# Tuning a minibinder against YlqD, one round at a time

The target is YlqD, a protein from the Bacillaceae; the sequence used may represent a single domain.

Target sequence: MKLLRKVQIKQVLTETKKRSMLNQFEEELRQCNREIEQMKFLLHKAIRETMNKNEQEEIRTRYMREIKKREELVKTITFKIEQLDKLILGVEIPDGTKEGIIEIKVGDPWPNWEQAPEVIVKDGIIQEIREGRNGDG

Starting binder, 67 residues: NNEGKTLKEQRIDALEKEKLRMLFETWGMFDDWAKSPTVDEDLQAEVDASIARFLAFDKALQEFKAQ

Modelled complex:
């Protein structure tokens, strides 16, 4: 019988990977700031096109909620940039999971589901597969 | 393996691993929060708390290393 098992993916933080991640975060930060400015412009336009005071307040509340979320996102992206810059090359960064297939049969030891296998990727190359220790550890 | 390391160096190694675990937990929470289509104030508070715990832990670790 075959069961699904989660496999942890980890990326090695190389100089190339670190630079790529920093560039991506900085691009996300710039995009987030552009969206804030666009929303401010659209808010001003929408208010100007509405004469009803109650509708103006509803529009303002809706736009300001979206702006506020993006301002908080700017703070979180800034934190990511600061911490990534401090990370030592060679650390393994979690990059989600994949599903693997494990075969089980009568007489097998029950798998240790708490210790998922790990696939270590370095610059696009599988560098290591840590399948965990069998019961002979 | 602890061969050739002092007890302090062994503890620093363990604390550095815990620091990385906390950081990546915080990053995962950011991603979840950022994907929400609406403002989720409870999740935002959890993110802020996670950042604060990480920064306090890192500060304590740096002080320990300097002793």
């Amino acid at each position: 019988m075959k069961l699904l098992r989660k496999v942890q993916i980890k990326q090695v933080l190389t100089e190339t990977k670190k630079r790529s991640m920093l560039n991506q975060f900085e691009e996300e930060l710039r995009q987030c700031n552009r969206e804030i400015e666009q929303m401010k412009f659209l808010l001003h336009k929408a208010i100007r096109e509405t004469m009803n005071k109650n509708e103006q307040e509803e529009i303002r509340t809706r736009y300001m909620r979206e702006i506020k979320k993006r301002e908080e996102l700017v703070k979180t992206i800034t934190f990511k940039i600061e911490q990534l810059d401090k990370l030592i090359l060679g650390v393994e960064i979690p990059d989600g999971t994949k599903e693997g297939i494990i075969e089980i049969k009568v007489g097998d030891p029950w798998p240790n589901w708490e210790q998922a296998p790990e696939v270590i990727v370095k610059d696009g190359i599988i560098q290591e597969i840590r399948e965990g220790r069998n019961g002979d550890g | 393996n602890n061969e050739g390391k002092t007890l302090k160096e062994q503890r620093i190694d363990a604390l550095e691993k815990e620091k990385l675990r906390m950081l990546f937990e915080t990053w995962g929470m950011f991603d979840d929060w950022a994907k929400s289509p609406t403002v989720d104030e409870d999740l935002q508070a959890e993110v802020d708390a996670s950042i604060a715990r990480f920064l306090a832990f890192d500060k304590a670790l740096q002080e320990f290393k300097a002793q």

The site on the target is mostly helical. Leu73, Thr76 and Phe79 offer packing surface among the charged Lys69, Glu72 and Lys80, and a strand adds a hydrophobic patch of Val91, Ile93 and Pro94. The binder met this surface with two helices and the loop between them.

All structures and binding outcomes described here were computed, not measured. Each round mutated the baseline, meaning the best design so far, and mutations were carried forward only where stated.

## 1. S36T + V39L

Both mutations lay in the binder's loop, where Ser36 made a backbone hydrogen bond to target Lys69 and Val39 rested against target Arg65 and Lys69. When they were introduced, predicted binding was essentially unchanged.

Thr36 added a hydrogen bond to target Lys69, and Leu39 also reached target Lys68. Extra contacts with such flexible side chains may be worth little.

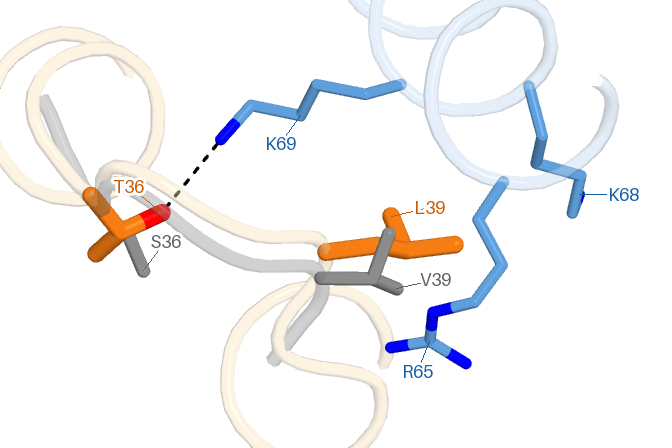
S36T and V39L beside target Arg65, Lys68 and Lys69, with old side chains gray, new ones orange and target residues blue. Dashes in these pictures mark polar contacts in a single prediction; some don't hold up in repeat predictions, and the text doesn't count them.

## 2. F24Y + D31A

In the binder's first helix, Phe24 lay against target Ile93 and Pro94, while Asp31 formed a salt bridge with target Lys80. This variant was expected to bind far more weakly than the baseline.

It could not be placed reliably on the target, so its contacts were unknown. A hydroxyl on a hydrophobic patch, the removal of a salt bridge, or both could have been responsible.

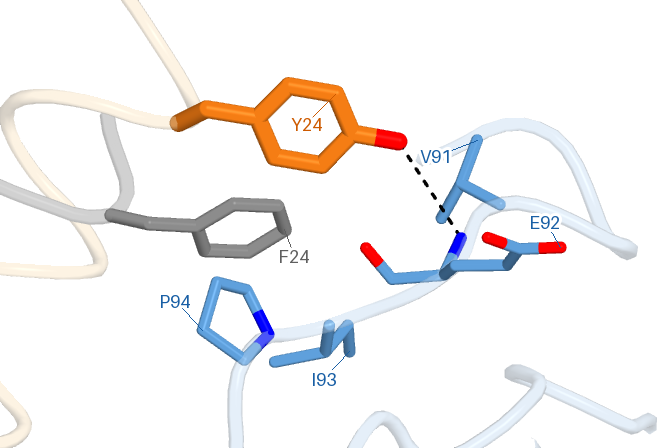
F24Y with target Val91, Glu92, Ile93 and Pro94.

## 3. F30Y + A34W

Further along that helix, Phe30 contacted target Thr76, Phe79 and Lys80, and Ala34 only grazed target Lys69 and Leu73. With both mutations, the binder was predicted to hold the target about as tightly as before.

Tyr30 hydrogen-bonded to target Glu28 and traded target Phe79 for Leu73 and Ile77. Trp34 spread over target Glu28, Gln31, Cys32 and Leu73. Binder Leu20 lost target Val91, however, so gains and losses may have cancelled.

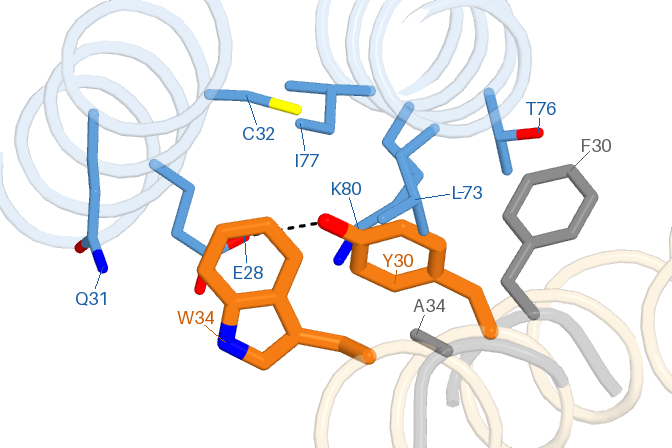
F30Y and A34W among target residues including Glu28, Leu73, Thr76 and Lys80.

## 4. F24M

Methionine replaced the binder's Phe24 ring, which sat on target Ile93 and Pro94. The computed effect on binding was neutral.

Met24 kept only target Pro94, and binder Leu20 lost target Val91. A flexible, nonpolar side chain was apparently an adequate substitute despite the sparser packing.

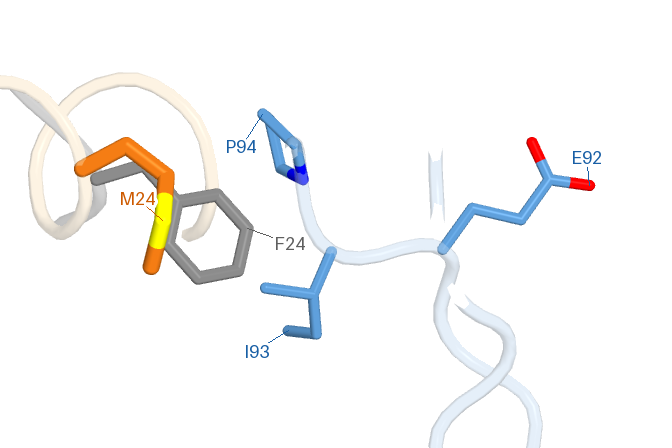
F24M with target Glu92, Ile93 and Pro94.

## 5. T38S + A52D

The binder's loop residue Thr38 brushed target Lys69, and Ala52 in its second helix had no lasting target contact. Together, the mutations left the predicted affinity about the same.

Ser38 hydrogen-bonded to target Glu66, and binder Ser36 gained a bond to target Lys69, while Asp52 stayed out of the interface. Hydrogen bonds in a loop often compete with water, which probably limited their value.

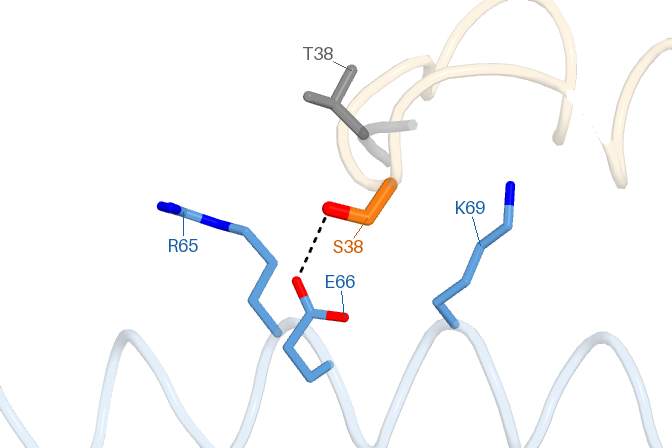
T38S with target Arg65, Glu66 and Lys69.

## 6. W27D + Q44R

Trp27 in the binder's first helix nestled against target Phe25, Lys80 and Leu84. Gln44 in the second touched and hydrogen-bonded to target Glu72. When both were replaced, modelled binding was greatly weakened.

Asp27 formed a salt bridge with target Lys80, and Arg44 formed one with target Glu72 plus a hydrogen bond to target Thr76. These pairings likely could not repay the lost hydrophobic packing of the tryptophan, although neither mutation was tested alone.

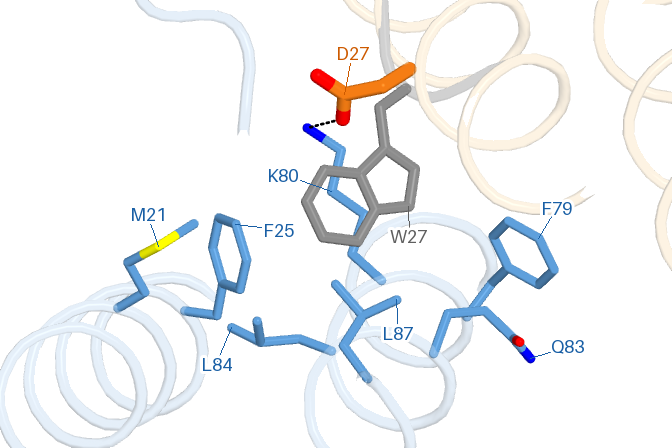
W27D among target residues including Phe25, Lys80 and Leu84.

## 7. F30I + V39F

Binder Phe30 lay on target Thr76, Phe79 and Lys80, and the loop's Val39 on target Arg65 and Lys69. For this variant, binding was expected to be stronger, and it became the new baseline.

Ile30 kept the same partners with less bulk, while Phe39 leaned on target Lys69. Binder Thr26 now reached target Phe79 and binder Trp27 reached target Ile93, though binder Leu20 lost target Val91. The smaller residue at position 30 may have let the helix settle differently, but the gain belonged to the pair.

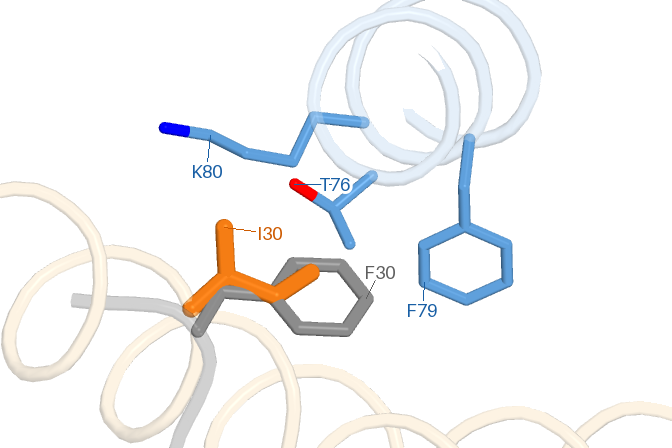
F30I with target Thr76, Phe79 and Lys80.

## 8. L23F + F39G

Leu23 in the binder's first helix contacted target Phe79, Gln83 and Leu87, and binder Phe39 touched target Lys69. The mutated binder was predicted to bind much like the baseline.

Phe23 kept the leucine's partners, and Gly39 made no stable contact. Binder Leu20 and Thr38 picked up target Val91 and Arg65 respectively, while binder Trp27 lost target Leu84 and Ile93. The ring at position 39 seemed dispensable, unless Phe23 masked its loss.

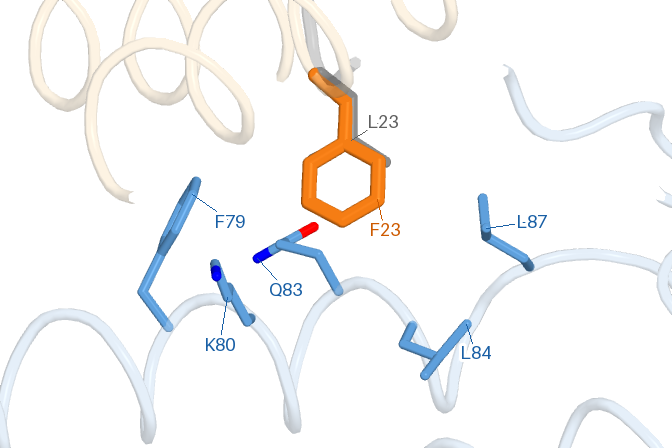
L23F among target residues including Phe79, Gln83 and Leu87.

## 9. I30S

A small, polar serine replaced binder Ile30, which rested on target Thr76, Phe79 and Lys80. The effect on modelled binding was neutral.

Ser30 exchanged that packing for a hydrogen bond to target Lys80. Binder Glu41 gained a salt bridge with target Arg65, and binder Gln44 a hydrogen bond to target Glu72. These may have compensated, suggesting that position 30 did not have to be hydrophobic.

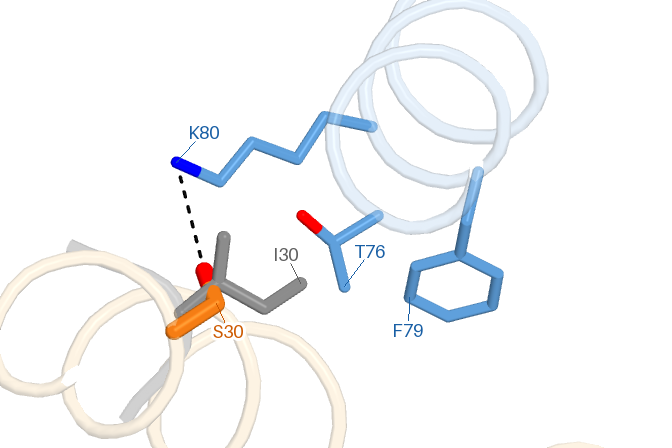
I30S with target Thr76, Phe79 and Lys80.

## 10. A34M

Ala34, late in the binder's first helix, touched target Leu73 in this baseline. Introduced there, methionine conserved the predicted affinity.

Met34 kept target Leu73 and extended to target Glu28, and a few contacts appeared elsewhere. As in round 3, more bulk here brought no evident benefit, perhaps because the position lies at the rim of the site.

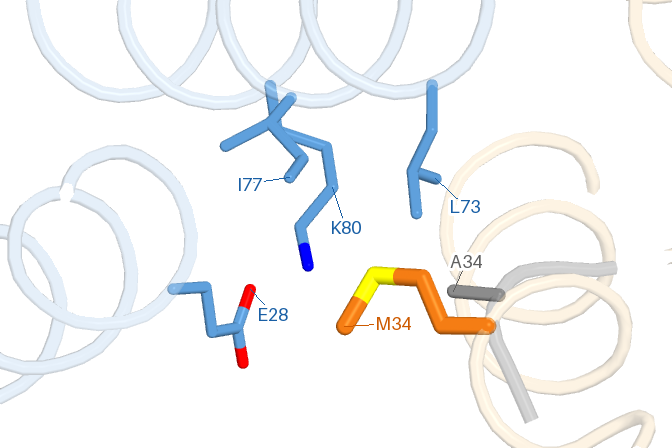
A34M with target Glu28, Leu73, Ile77 and Lys80.

## 11. I30Y

This mutation put an aromatic ring in place of binder Ile30, next to target Thr76, Phe79 and Lys80. When it was introduced, predicted binding was weakened.

Tyr30 reached target Leu73 and Ile77 but left target Phe79. The contacts that binder Thr26 and Trp27 had gained in round 7 also vanished. Since serine matched isoleucine, and the tyrosine variant of round 3 merely matched phenylalanine, bulk seemed a likelier problem than polarity.

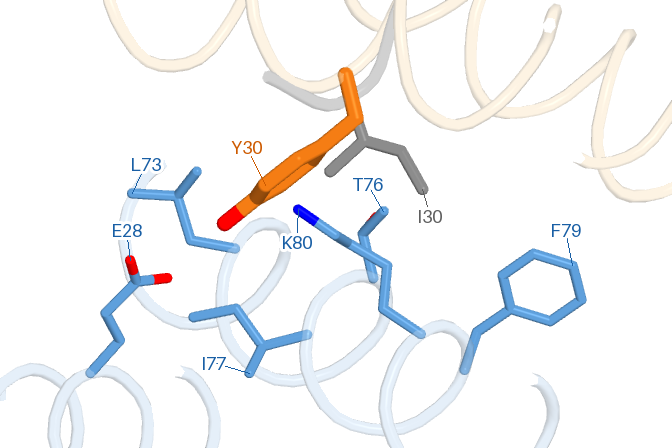
I30Y among target residues including Leu73, Thr76, Ile77 and Phe79.

## 12. I51Y

From the binder's second helix, Ile51 pressed against target Thr76 and Phe79. The I51Y variant was expected to bind much more weakly than the baseline.

Tyr51 retained only target Phe79, with which binder Leu55 lost contact, and binder Trp27 shifted from target Ile93 to Phe79. A long ring with a polar tip probably fitted poorly in a space suited to a compact, branched side chain.

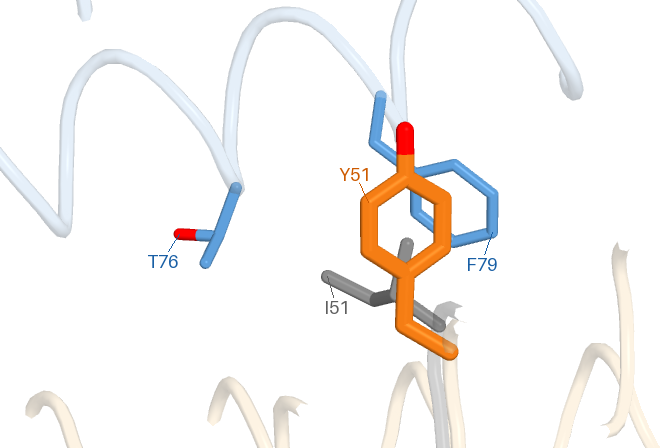
I51Y with target Thr76 and Phe79.

## 13. F24W + T26E

In the binder's first helix, Phe24 covered target Ile93 and Pro94, and Thr26 touched target Phe79. With these mutations, the binder was predicted to hold the target more loosely.

Trp24 added target Leu87, but Glu26 hardly reached target Phe79, and binder Ile30 lost that ring too. A charge beside an aromatic surface may have been costly, or the tryptophan may have been too large.

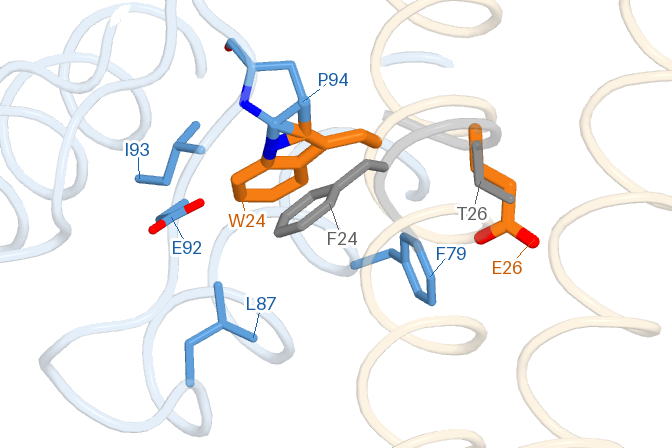
F24W and T26E with target Phe79, Leu87, Glu92, Ile93 and Pro94.

## 14. F24L

Binder Phe24, on target Ile93 and Pro94, was next changed to leucine. The computed effect on binding was detrimental.

Leu24 touched the same residues, so the contacts did not explain the result. Possibly a branched side chain followed this surface less closely than a flat ring or a pliable methionine.

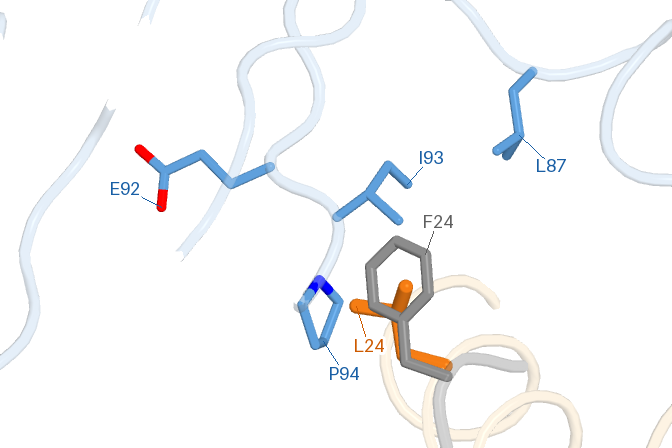
F24L with target Leu87, Glu92, Ile93 and Pro94.

## 15. W27F

In this baseline, binder Trp27 contacted target Lys80, Leu84 and Ile93. Introducing phenylalanine improved the predicted affinity, and the variant became the baseline.

Phe27 sat among target Phe25, Phe79, Lys80 and Gln83. Binder Leu20 gained target Leu87 and Val91, binder Phe24 gained target Met21, and binder Asp48 no longer lay near the like charge of target Glu72. The smaller ring plausibly preserved hydrophobic packing while letting the helix seat more snugly.

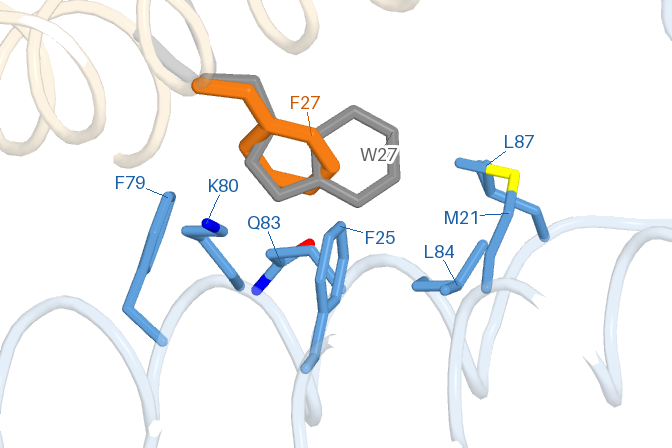
W27F among target residues including Phe25, Phe79, Lys80 and Gln83.

## 16. L20M + T38E

Leu20 in the binder's first helix lay across target Leu87, Val91 and Ile93, and the loop's Thr38 made a backbone hydrogen bond to target Lys69. When both were mutated, modelled binding was essentially unchanged.

Met20 kept target Leu87 and Val91, and Glu38 kept the backbone bond. Presumably methionine preserved enough nonpolar contact, and the bond did not depend on the side chain.

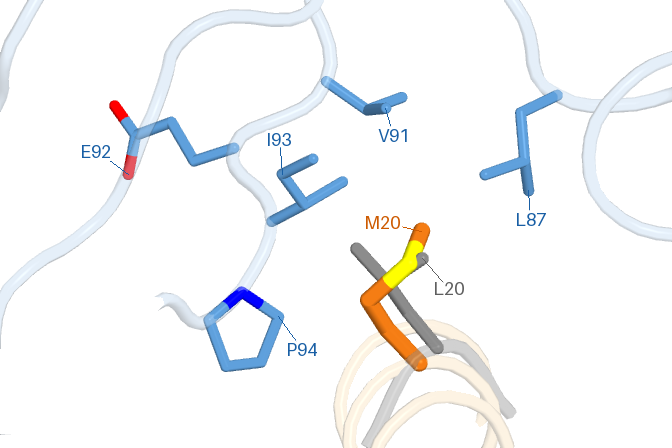
L20M among target residues including Leu87, Val91 and Ile93.

## 17. F24Y + V47N

Binder Phe24 now contacted target Met21, Leu87, Ile93 and Pro94, while Val47 in the binder's second helix only skimmed target Thr76. For this variant, binding was expected to be weaker than the baseline's.

Tyr24 lost target Leu87, and Asn47 remained marginal. Binder Phe27 lost target Gln83, and binder Asp48 again approached target Glu72. Both variants carrying Tyr24 fared poorly, hinting that the patch disfavors a hydroxyl, but each included a second mutation.

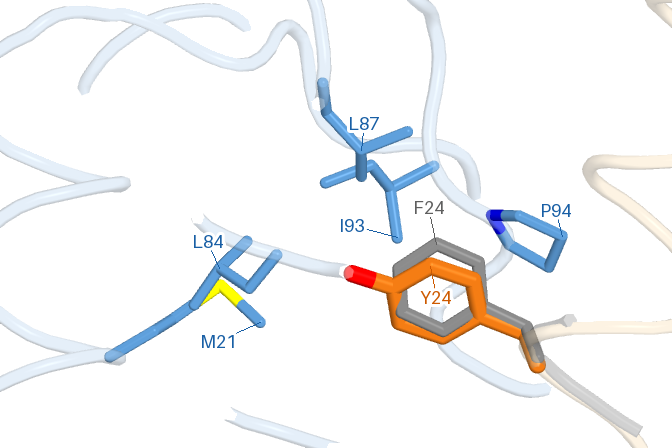
F24Y with target Met21, Leu84, Leu87, Ile93 and Pro94.

## The best design and what YlqD wants

The best design came from round 15 and carried W27F + F30I + V39F. It was predicted to bind far better than the start, with a confidently modelled interface.

Final sequence: NNEGKTLKEQRIDALEKEKLRMLFETFGMIDDWAKSPTFDEDLQAEVDASIARFLAFDKALQEFKAQ

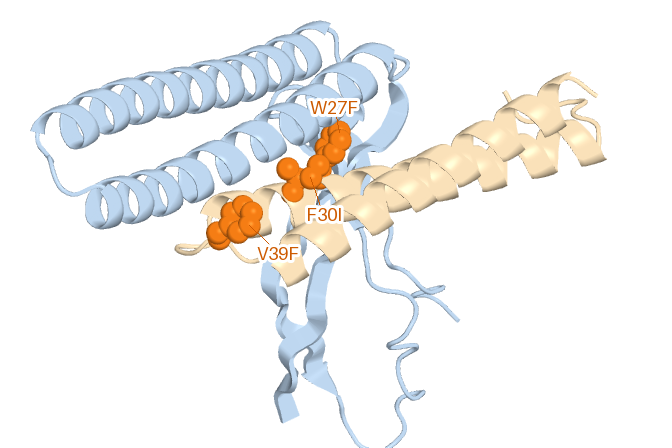
The final complex, with the target pale blue, the binder pale orange and side chains that differ from the start as orange spheres.

The predictions favored a largely hydrophobic binder face with well-fitted side chains. Binder Leu23, Thr26, Phe27, Ile51, Phe54 and Leu55 surrounded target Phe79, while binder Leu20 and Phe24 covered the patch around target Leu87 and Ile93. Binder Asp31 paired with target Lys80, and the loop held target Lys69 through backbone hydrogen bonds.

On the binder, the favored choices were phenylalanine over tryptophan at 27, a modest side chain such as isoleucine or serine at 30, and isoleucine over tyrosine at 51. Position 24 suited phenylalanine and tolerated methionine. Positions 20 and 23 appeared to accept other hydrophobic residues, while 34, 52 and the loop seemed permissive.

The predictions argued against leucine at 24 and tyrosine at 30 or 51. Less certainly, because these came in pairs, they also disfavored acidic residues at 26 or 27, tyrosine or tryptophan at 24, and removing Asp31. Added hydrogen bonds and salt bridges did not by themselves signal better predicted binding; the fit of the central side chains seemed to matter more.